The target is a DUF2384 domain-containing protein from Agrococcus, possibly just one domain of it. Its site combines helical surface, short strands and adjoining loops.

Target sequence: MPQETAGSSQHVDPAPLSSAIGEFWPLAQTAVRLESSETELLKLVASGSVLSVVTADEQLLFPAFQFDERRVLPDLVPVLETLMPASDGWQVTQWLMTPSRQLGGRTPLETSRKGDAKFLRRLSSLAKDQAKTWARTTESR

The binder is a nanobody, numbered sequentially along its chain rather than by an antibody convention.

Starting sequence: QVQLQESGGGLVQPGGSLRLSCAASGTTRRIRYAGWYRQAPGKERELVASIIGDDTTVYAESVEGRFTISRDNVKNTLYLQMNSLKPEDTAMYYCRDLRTGSWGQGTQVTVSS

The two are predicted to dock like this:
């Protein structure tokens, strides 16, 4: 659905969430780019090892920001496996894009790309805490 | 909001069969992205089987060939047919709607001689 304005540099008005996220790929395109089958990709969806969202018109889409070449960013996978059981893909996407003081002002996504071991441990801890919070409120979602 | 209610668990001998049901309410839409998961005591919840879209199914290796996931679109109900049950299949079984992230309350399956 994202009808939001195009993402600007960080020095202009805050972009809407969907504009800052970038592209979303459908299932077939994602499988091709990962050099994988649709069935294998769907196993990752079911296990929570890839970030996916379901749109209001029930399309399964994959935010492209999670991929590096032919794979999900390796340091992002454990974060997704922690968060996805407790929430939906839109909520996880929003969390990944939100800067955190505990991550030195970087987002969880940025940390999963370039974080050293200390920041990756902090990211894991933050993800576990967030998952616990979301699990307590799952019925009210 | 989608509400999910599992049923059909119970106590069964090794080699036996059970059929689990997951009835969806709180929505008029078909459940198109859903699955069964299980959690044994002291272990993490794991995927058992999933149905995605209209006809794509995914199975954990440990249950492939023994379990069959299916859906009744009229009743908006997800099923898990479990055959050739083993003690290792003992767990609380949960239904999940992948679109909303909602979980059911679970139904216990115990395989014991």
């Amino acid at each position: 659905m994202p009808q939001e304005t195009a993402g600007s540099s960080q020095h202009v008005d805050p972009a809407p969430l969907s504009s800052a996220i970038g592209e979303f790929w459908p299932l077939a395109q994602t499988a091709v780019r990962l050099e994988s089958s649709e069935t294998e990709l769907l196993k990752l969806v079911a296990s929570g090892s890839v970030l996916s969202v379901v749109t209001a018109d029930e399309q399964l889409l994959f935010p492209a920001f999670q991929f590096d070449e032919r794979r999900v960013l390796p340091d992002l996978v454990p974060v997704l496996e922690t968060l996805m059981p407790a929430s939906d893909g839109w909520q996880v996407t929003q969390w990944l894009m939100t800067p955190s003081r505990q991550l030195g002002g970087r987002t969880p996504l940025e940390t999963s790309r370039k974080g050293d071991a200390k920041f990756l441990r902090r990211l894991s801890s933050l993800a576990k805490d967030q998952a616990k919070t979301w699990a307590r409120t799952t019925e009210s979602r | 909001q989608v509400q999910l209610q599992e049923s059909g668990g119970g106590l069964v001998q090794p080699g036996g069969s059970l059929r689990l049901s997951c009835a969806a309410s709180g929505t008029t839409r078909r459940i198109r992205y859903a699955g069964w998961y299980r959690q044994a005591p002291g272990k993490e919840r794991e995927l058992v089987a999933s149905i995605i879209g209209d006809d794509t199914t995914v199975y954990a290796e440990s249950v492939e060939g023994r379990f069959t996931i299916s859906r009744d679109n009229v009743k908006n109900t997800l099923y898990l047919q479990m055959n050739s049950l083993k003690p290792e299949d003992t767990a609380m079984y949960y239904c999940r709607d992948l679109r909303t992230g909602s979980w059911g309350q679970g139904t216990q399956v115990t395989v014991s001689s």

At the outset, the nanobody's CDR1 faces a strand region carrying target Val54, Glu58 and Leu60. CDR2 and nearby framework residues cover a helix bearing target Leu42, Lys43 and Ala46, while CDR3 reaches the target backbone from Met84 to Ser87. All structures and changes in binding here come from computation, not experiment. Edits always refer to the binder, and each variant is built from and compared with the reference, the best design so far.

The first variant combines R29K, I52L and R96S, and is predicted to destabilize the complex greatly. In the reference, binder Arg29 forms a salt bridge with target Glu58, Ile52 rests against target Leu42, and Arg96 hydrogen bonds to the backbone of target Met84, Pro85 and Ser87. The variant has no reliable pose. Serine is probably too short to replace arginine's bonds, though the other edits may contribute.

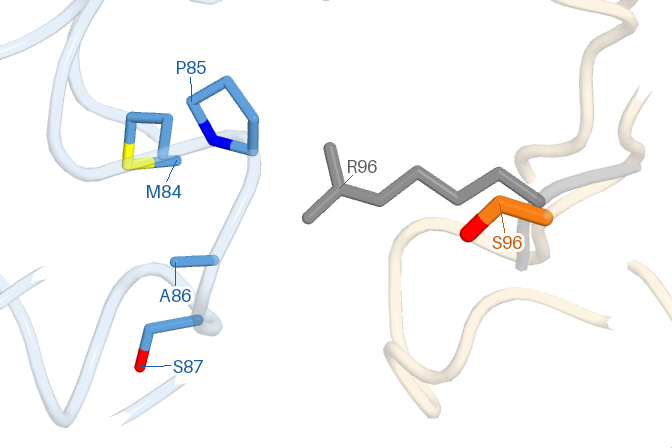
R96S near target Met84, Pro85 and Ser87, overlaid on the earlier pose, with the old side chain gray, the new one orange and target residues blue. Only one of the repeated predictions is pictured each time, with dashes for its possible hydrogen bonds; the text counts only contacts that most of the models share.

With R29M, Y33F and V58N, predicted binding is much weaker. The binder shifts. Its Met29 touches target Glu58 but has no charge to pair with it. Phe33 keeps target Leu60, yet loses tyrosine's contact with Val54 and its hydrogen bond to the Glu58 backbone. Polar Asn58 retains only target Lys43, giving up Leu42. A new contact between binder Ile52 and target Val45 evidently does not compensate.

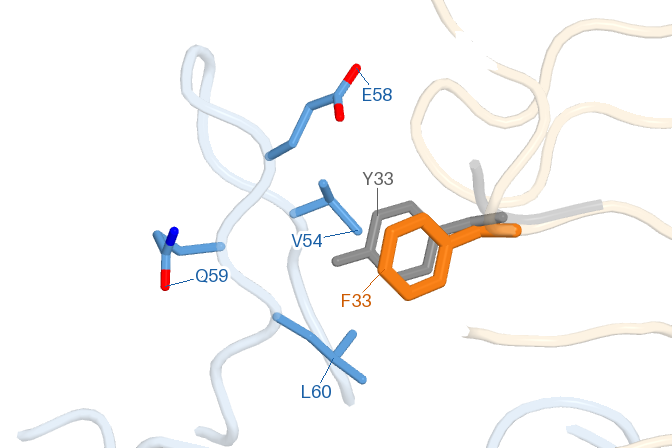
Y33F beside target Val54, Glu58 and Leu60.

The pair S50N and G101K underperforms badly in silico. Binder Ser50 in CDR2 and Gly101 in CDR3 only graze target Ala46 and Ser87, respectively, and their replacements leave the binding mode uncertain. Both edits add bulk, so crowding is a plausible cause.

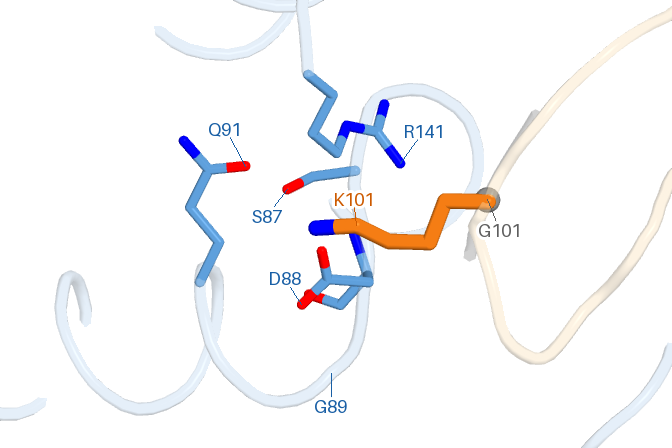
G101K near target Ser87 and Asp88, overlaid on the earlier pose.

Y33L, V58I and R96I together are predicted to destabilize the complex severely. No dependable pose emerges. Isoleucine is a modest change for binder Val58, which lies against target Leu42 and Lys43. The other edits remove the groups with which binder Tyr33 and Arg96 can hydrogen bond to the target backbone, a role that hydrocarbon side chains cannot fill.

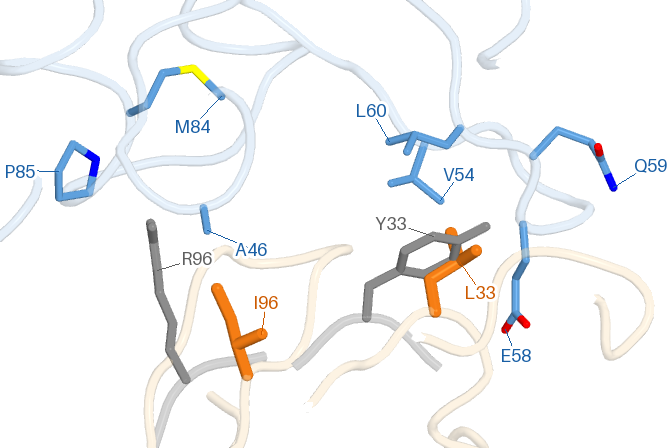
Y33L and R96I with target Val54, Glu58, Leu60, Met84 and Pro85.

For I52W with R96V, predicted binding is far weaker. Again the binder cannot be placed with confidence. Tryptophan may be too large for the space by target Leu42, but valine also removes binder Arg96's hydrogen bonding, so this says little about which size suits position 52.

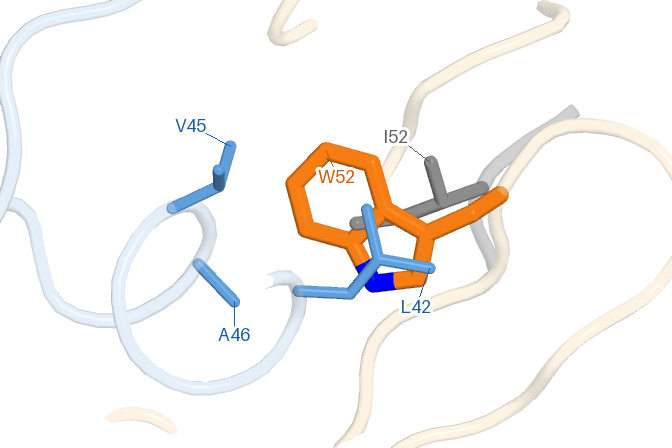
I52W near target Leu42, Val45 and Ala46, overlaid on the earlier pose.

The variant carrying T56S, G101V and S102N underperforms in silico by a wide margin. Binder Ser56 lacks threonine's methyl group and loses target Leu42. Val101 now leans on target Ser87, position 102 still makes no lasting contact, and binder Arg99 gains a salt bridge to target Glu58. These contacts hardly explain so large a drop, although replacing a flexible glycine could strain CDR3.

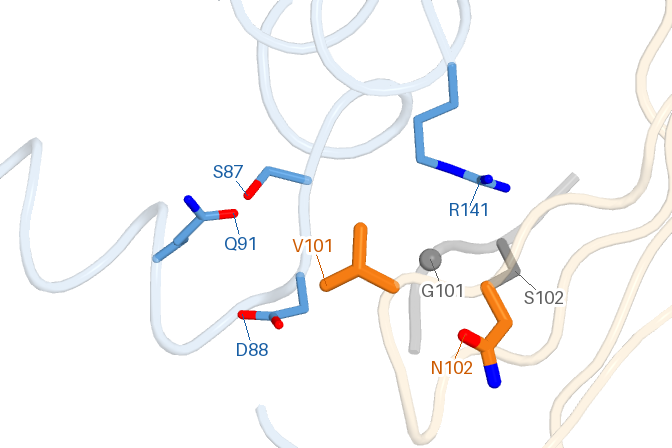
G101V and S102N near target Ser87 and Asp88.

Combining R29Y with S50Q makes predicted binding much weaker. Tyrosine cannot reproduce binder Arg29's salt bridge to target Glu58, and glutamine puts a longer polar chain beside target Ala46. Without a trustworthy pose, this variant alone cannot tell us which matters more.

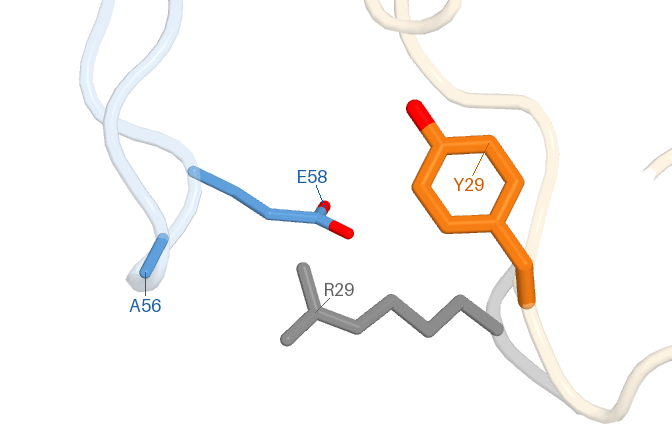
R29Y near target Ala56 and Glu58, overlaid on the earlier pose.

Y33R, T100K and G101A are together predicted to destabilize the complex sharply. Charge pairing might seem attractive, since binder position 33 lies near target Glu58 and Thr100 brushes target Asp88. Yet no convincing pose results. Removing the aromatic ring from target Val54 and Leu60 may be costly, as may the changes in CDR3.

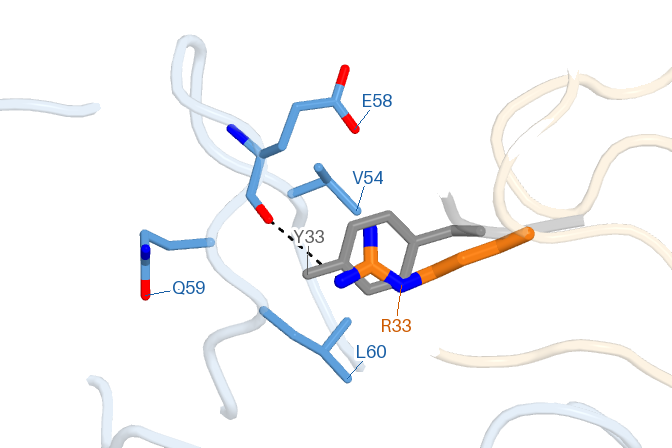
Y33R beside target Val54, Glu58 and Leu60.

R29Y paired with I52F outperforms the reference in silico. Binder Phe52 spans target Leu42 and Val45, where isoleucine reached only Leu42, and the broader ring plausibly covers this hydrophobic helix better. Meanwhile binder Val58 loses Leu42, and Tyr29 makes no stable contact, giving up arginine's bonds to target Glu58 and the Ala56 backbone. Those bonds are thus dispensable here, which casts suspicion on S50Q in the earlier pairing. Both edits enter the reference.

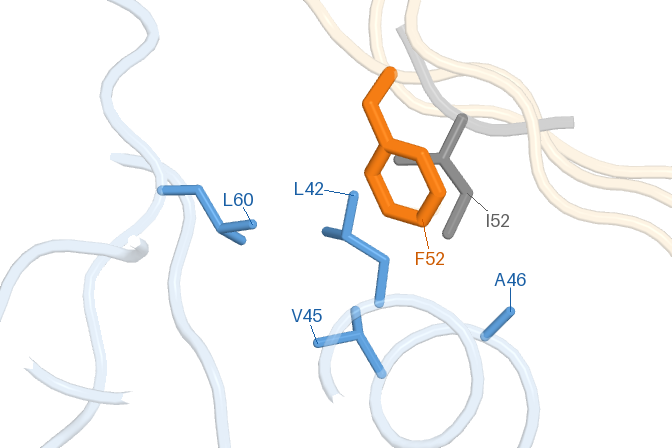
I52F beside target Leu42, Val45 and Ala46.

With Y29R, F52I and R99I, predicted binding is far weaker. The pose becomes uncertain. Notice that the first two edits restore the starting sequence, which has a defined pose, so that loss can be traced to R99I. Binder Arg99 lies against target Val54 near Glu58, where a branched, uncharged isoleucine may fit poorly.

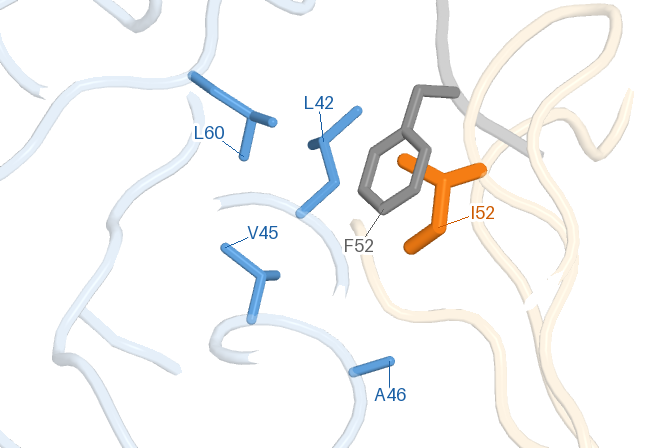
F52I beside target Leu42, Val45 and Ala46.

The combination of T28K, Y29M and G101L is predicted to destabilize the complex. Binder positions 28 and 29 make no sustained contact before or after. Gly101 skims target Pro85, Ser87 and Asp88, whereas Leu101 meets target Ser52, Val53, Val54 and Leu60 in a different pose. Its new contacts therefore come with a rearranged interface and are not simple additions.

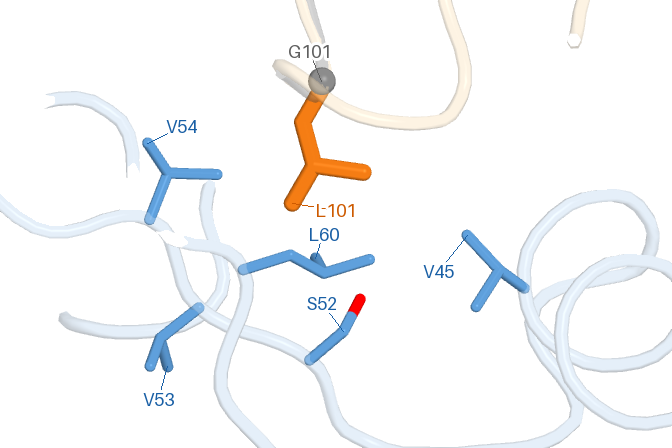
G101L with target Ser52, Val53, Val54 and Leu60, the old binder overlaid on the new pose.

Y29S, R32K and Y59F give stronger predicted binding. Binder Lys32 preserves arginine's close contact and salt bridge with target Glu58. Ser29 stays unengaged, and Phe59, like tyrosine, only brushes target Lys43. Binder Val58 does regain target Leu42, suggesting a subtle improvement in fit that cannot be assigned to one edit. All three are carried into the reference.

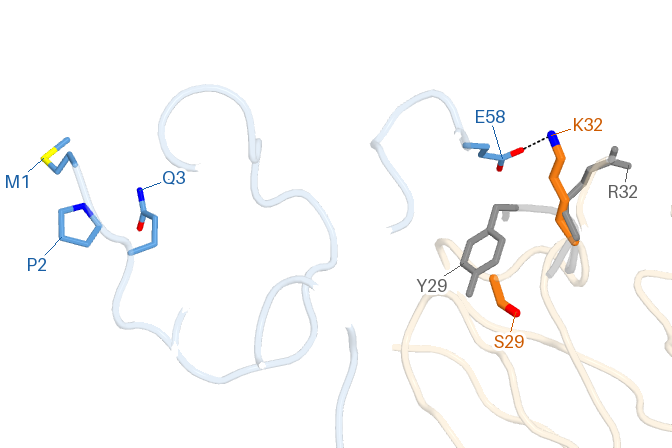
R32K and Y29S with target Glu58 and Met1 to Gln3.

The set F52L, V58Y and R96L underperforms heavily in silico. It yields no credible pose. Leucine removes the binder's ring from target Leu42 and Val45, while tyrosine adds bulk against Leu42 and Lys43. Binder Arg96 also loses its hydrogen-bonding group, a feature shared with several earlier variants that could not be placed.

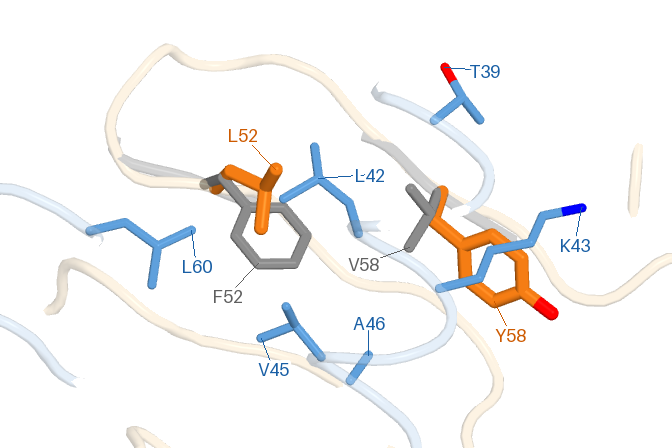
V58Y and F52L near target Leu42, Lys43 and Val45, overlaid on the earlier pose.

When K32R accompanies R99T, predicted binding is weaker. Locally little changes: binder Arg32 keeps the salt bridge to target Glu58, and Thr99 still touches target Val54. Elsewhere, binder Tyr33 no longer presses against Glu58, and Val58 loses target Leu42. The cost may lie in this looser fit of neighboring residues.

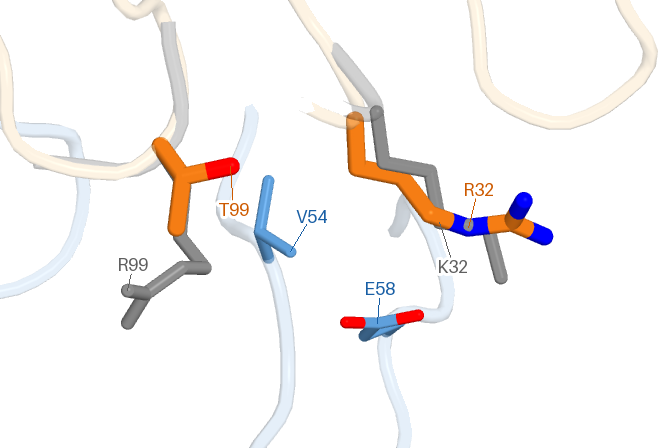
K32R and R99T beside target Val54 and Glu58.

R30F, K32R and F59I are jointly predicted to destabilize the complex. In the reference, binder Arg30 and Lys32 both form salt bridges with target Glu58. Phe30 makes no steady contact, and Arg32 touches the glutamate without bridging to it. Binder Ile59 loses the faint contact with target Lys43, and Thr56 loses target Leu42. Reduced charge pairing is a reasonable explanation, though not the only one.

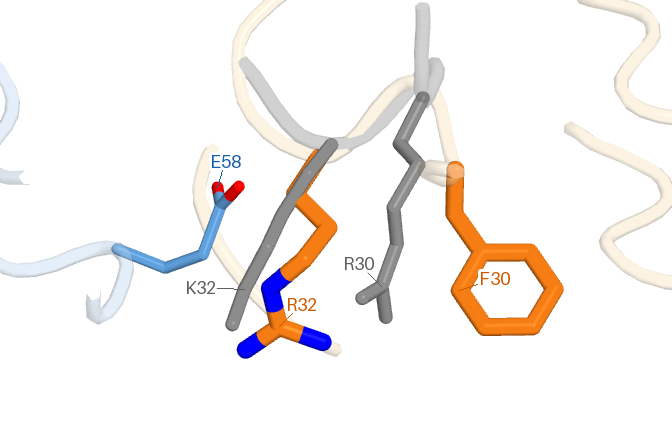
K32R and R30F beside target Glu58.

For T27L with Y33R, predicted binding is much weaker. Binder position 27 stays out of contact. Arg33 keeps target Val54 and the hydrogen bond to the Glu58 backbone, and both it and binder Arg99 gain salt bridges to Glu58. However, binder Lys32 loses its own bridge, and position 33 loses its snug contact with target Glu58 and Leu60. Extra charge appears to be a poor exchange for the ring.

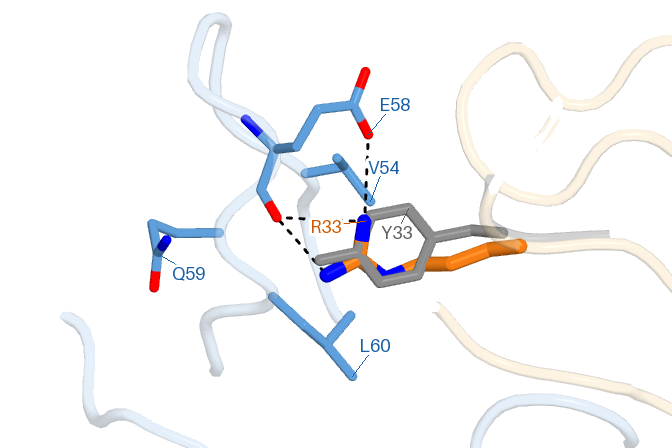
Y33R beside target Val54, Glu58 and Leu60.

S29Y, T56G and T100S are predicted to stabilize the complex. Binder Tyr29 just reaches target Glu58, and Ser100 grazes target Asp88 as threonine did. Gly56 gives up target Leu42, but binder Phe52 extends to target Ala46 and Asp55 meets target Leu27. Glycine may let CDR2 settle closer, a freedom serine would not offer, although no variant isolates this edit. All three are kept.

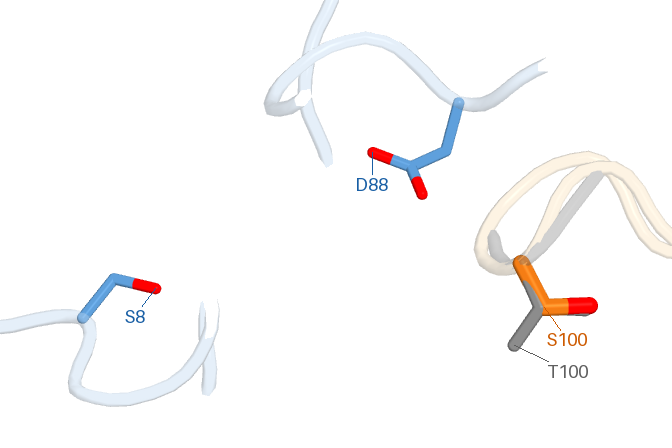
T100S near target Ser8 and Asp88.

This variant is the best overall. It differs from the start by R29Y, R32K, I52F, T56G, Y59F and T100S, and its predicted binding is far stronger, with a confidently modelled interface.

Final sequence: QVQLQESGGGLVQPGGSLRLSCAASGTTYRIKYAGWYRQAPGKERELVASIFGDDGTVFAESVEGRFTISRDNVKNTLYLQMNSLKPEDTAMYYCRDLRSGSWGQGTQVTVSS

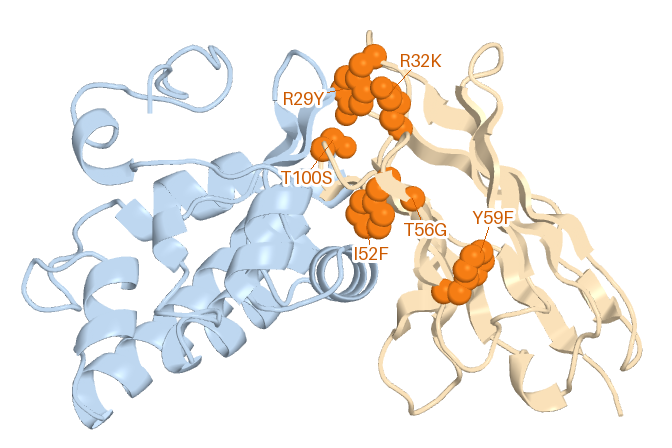
The final complex, with the target pale blue, the binder pale orange and side chains that differ from the start as orange spheres.

On the target's helix, the predictions favor hydrophobic cover: binder Phe52 across target Leu42, Val45 and Ala46, with a compact Val58 against target Leu42 and Lys43. Framework Leu47 and Tyr37 complete the patch at target Ala46, the tyrosine hydrogen bonding to its backbone. On the strands, they favor binder Tyr33, whose side chain can both cover target Val54 and Leu60 and bond to the Glu58 backbone, flanked by positive Lys32 and Arg99 to pair with that glutamate. Around target Pro85, they favor hydrogen-bond donors, with binder Arg96 addressing the backbone of Met84, Pro85 and Ser87, and Trp103 that of Pro85.

The predictions disfavor short or hydrophobic replacements for binder Arg96, replacing Tyr33 or Arg99, and enlarging Ser50 or Gly101, though most of this evidence comes from combined edits. Binder position 29 is comparatively tolerant, and Gly56 is accommodated. Overall, they favor preserving the backbone hydrogen bonds at positions 33 and 96 and broadening hydrophobic contact on the helix over crowding more charge around target Glu58.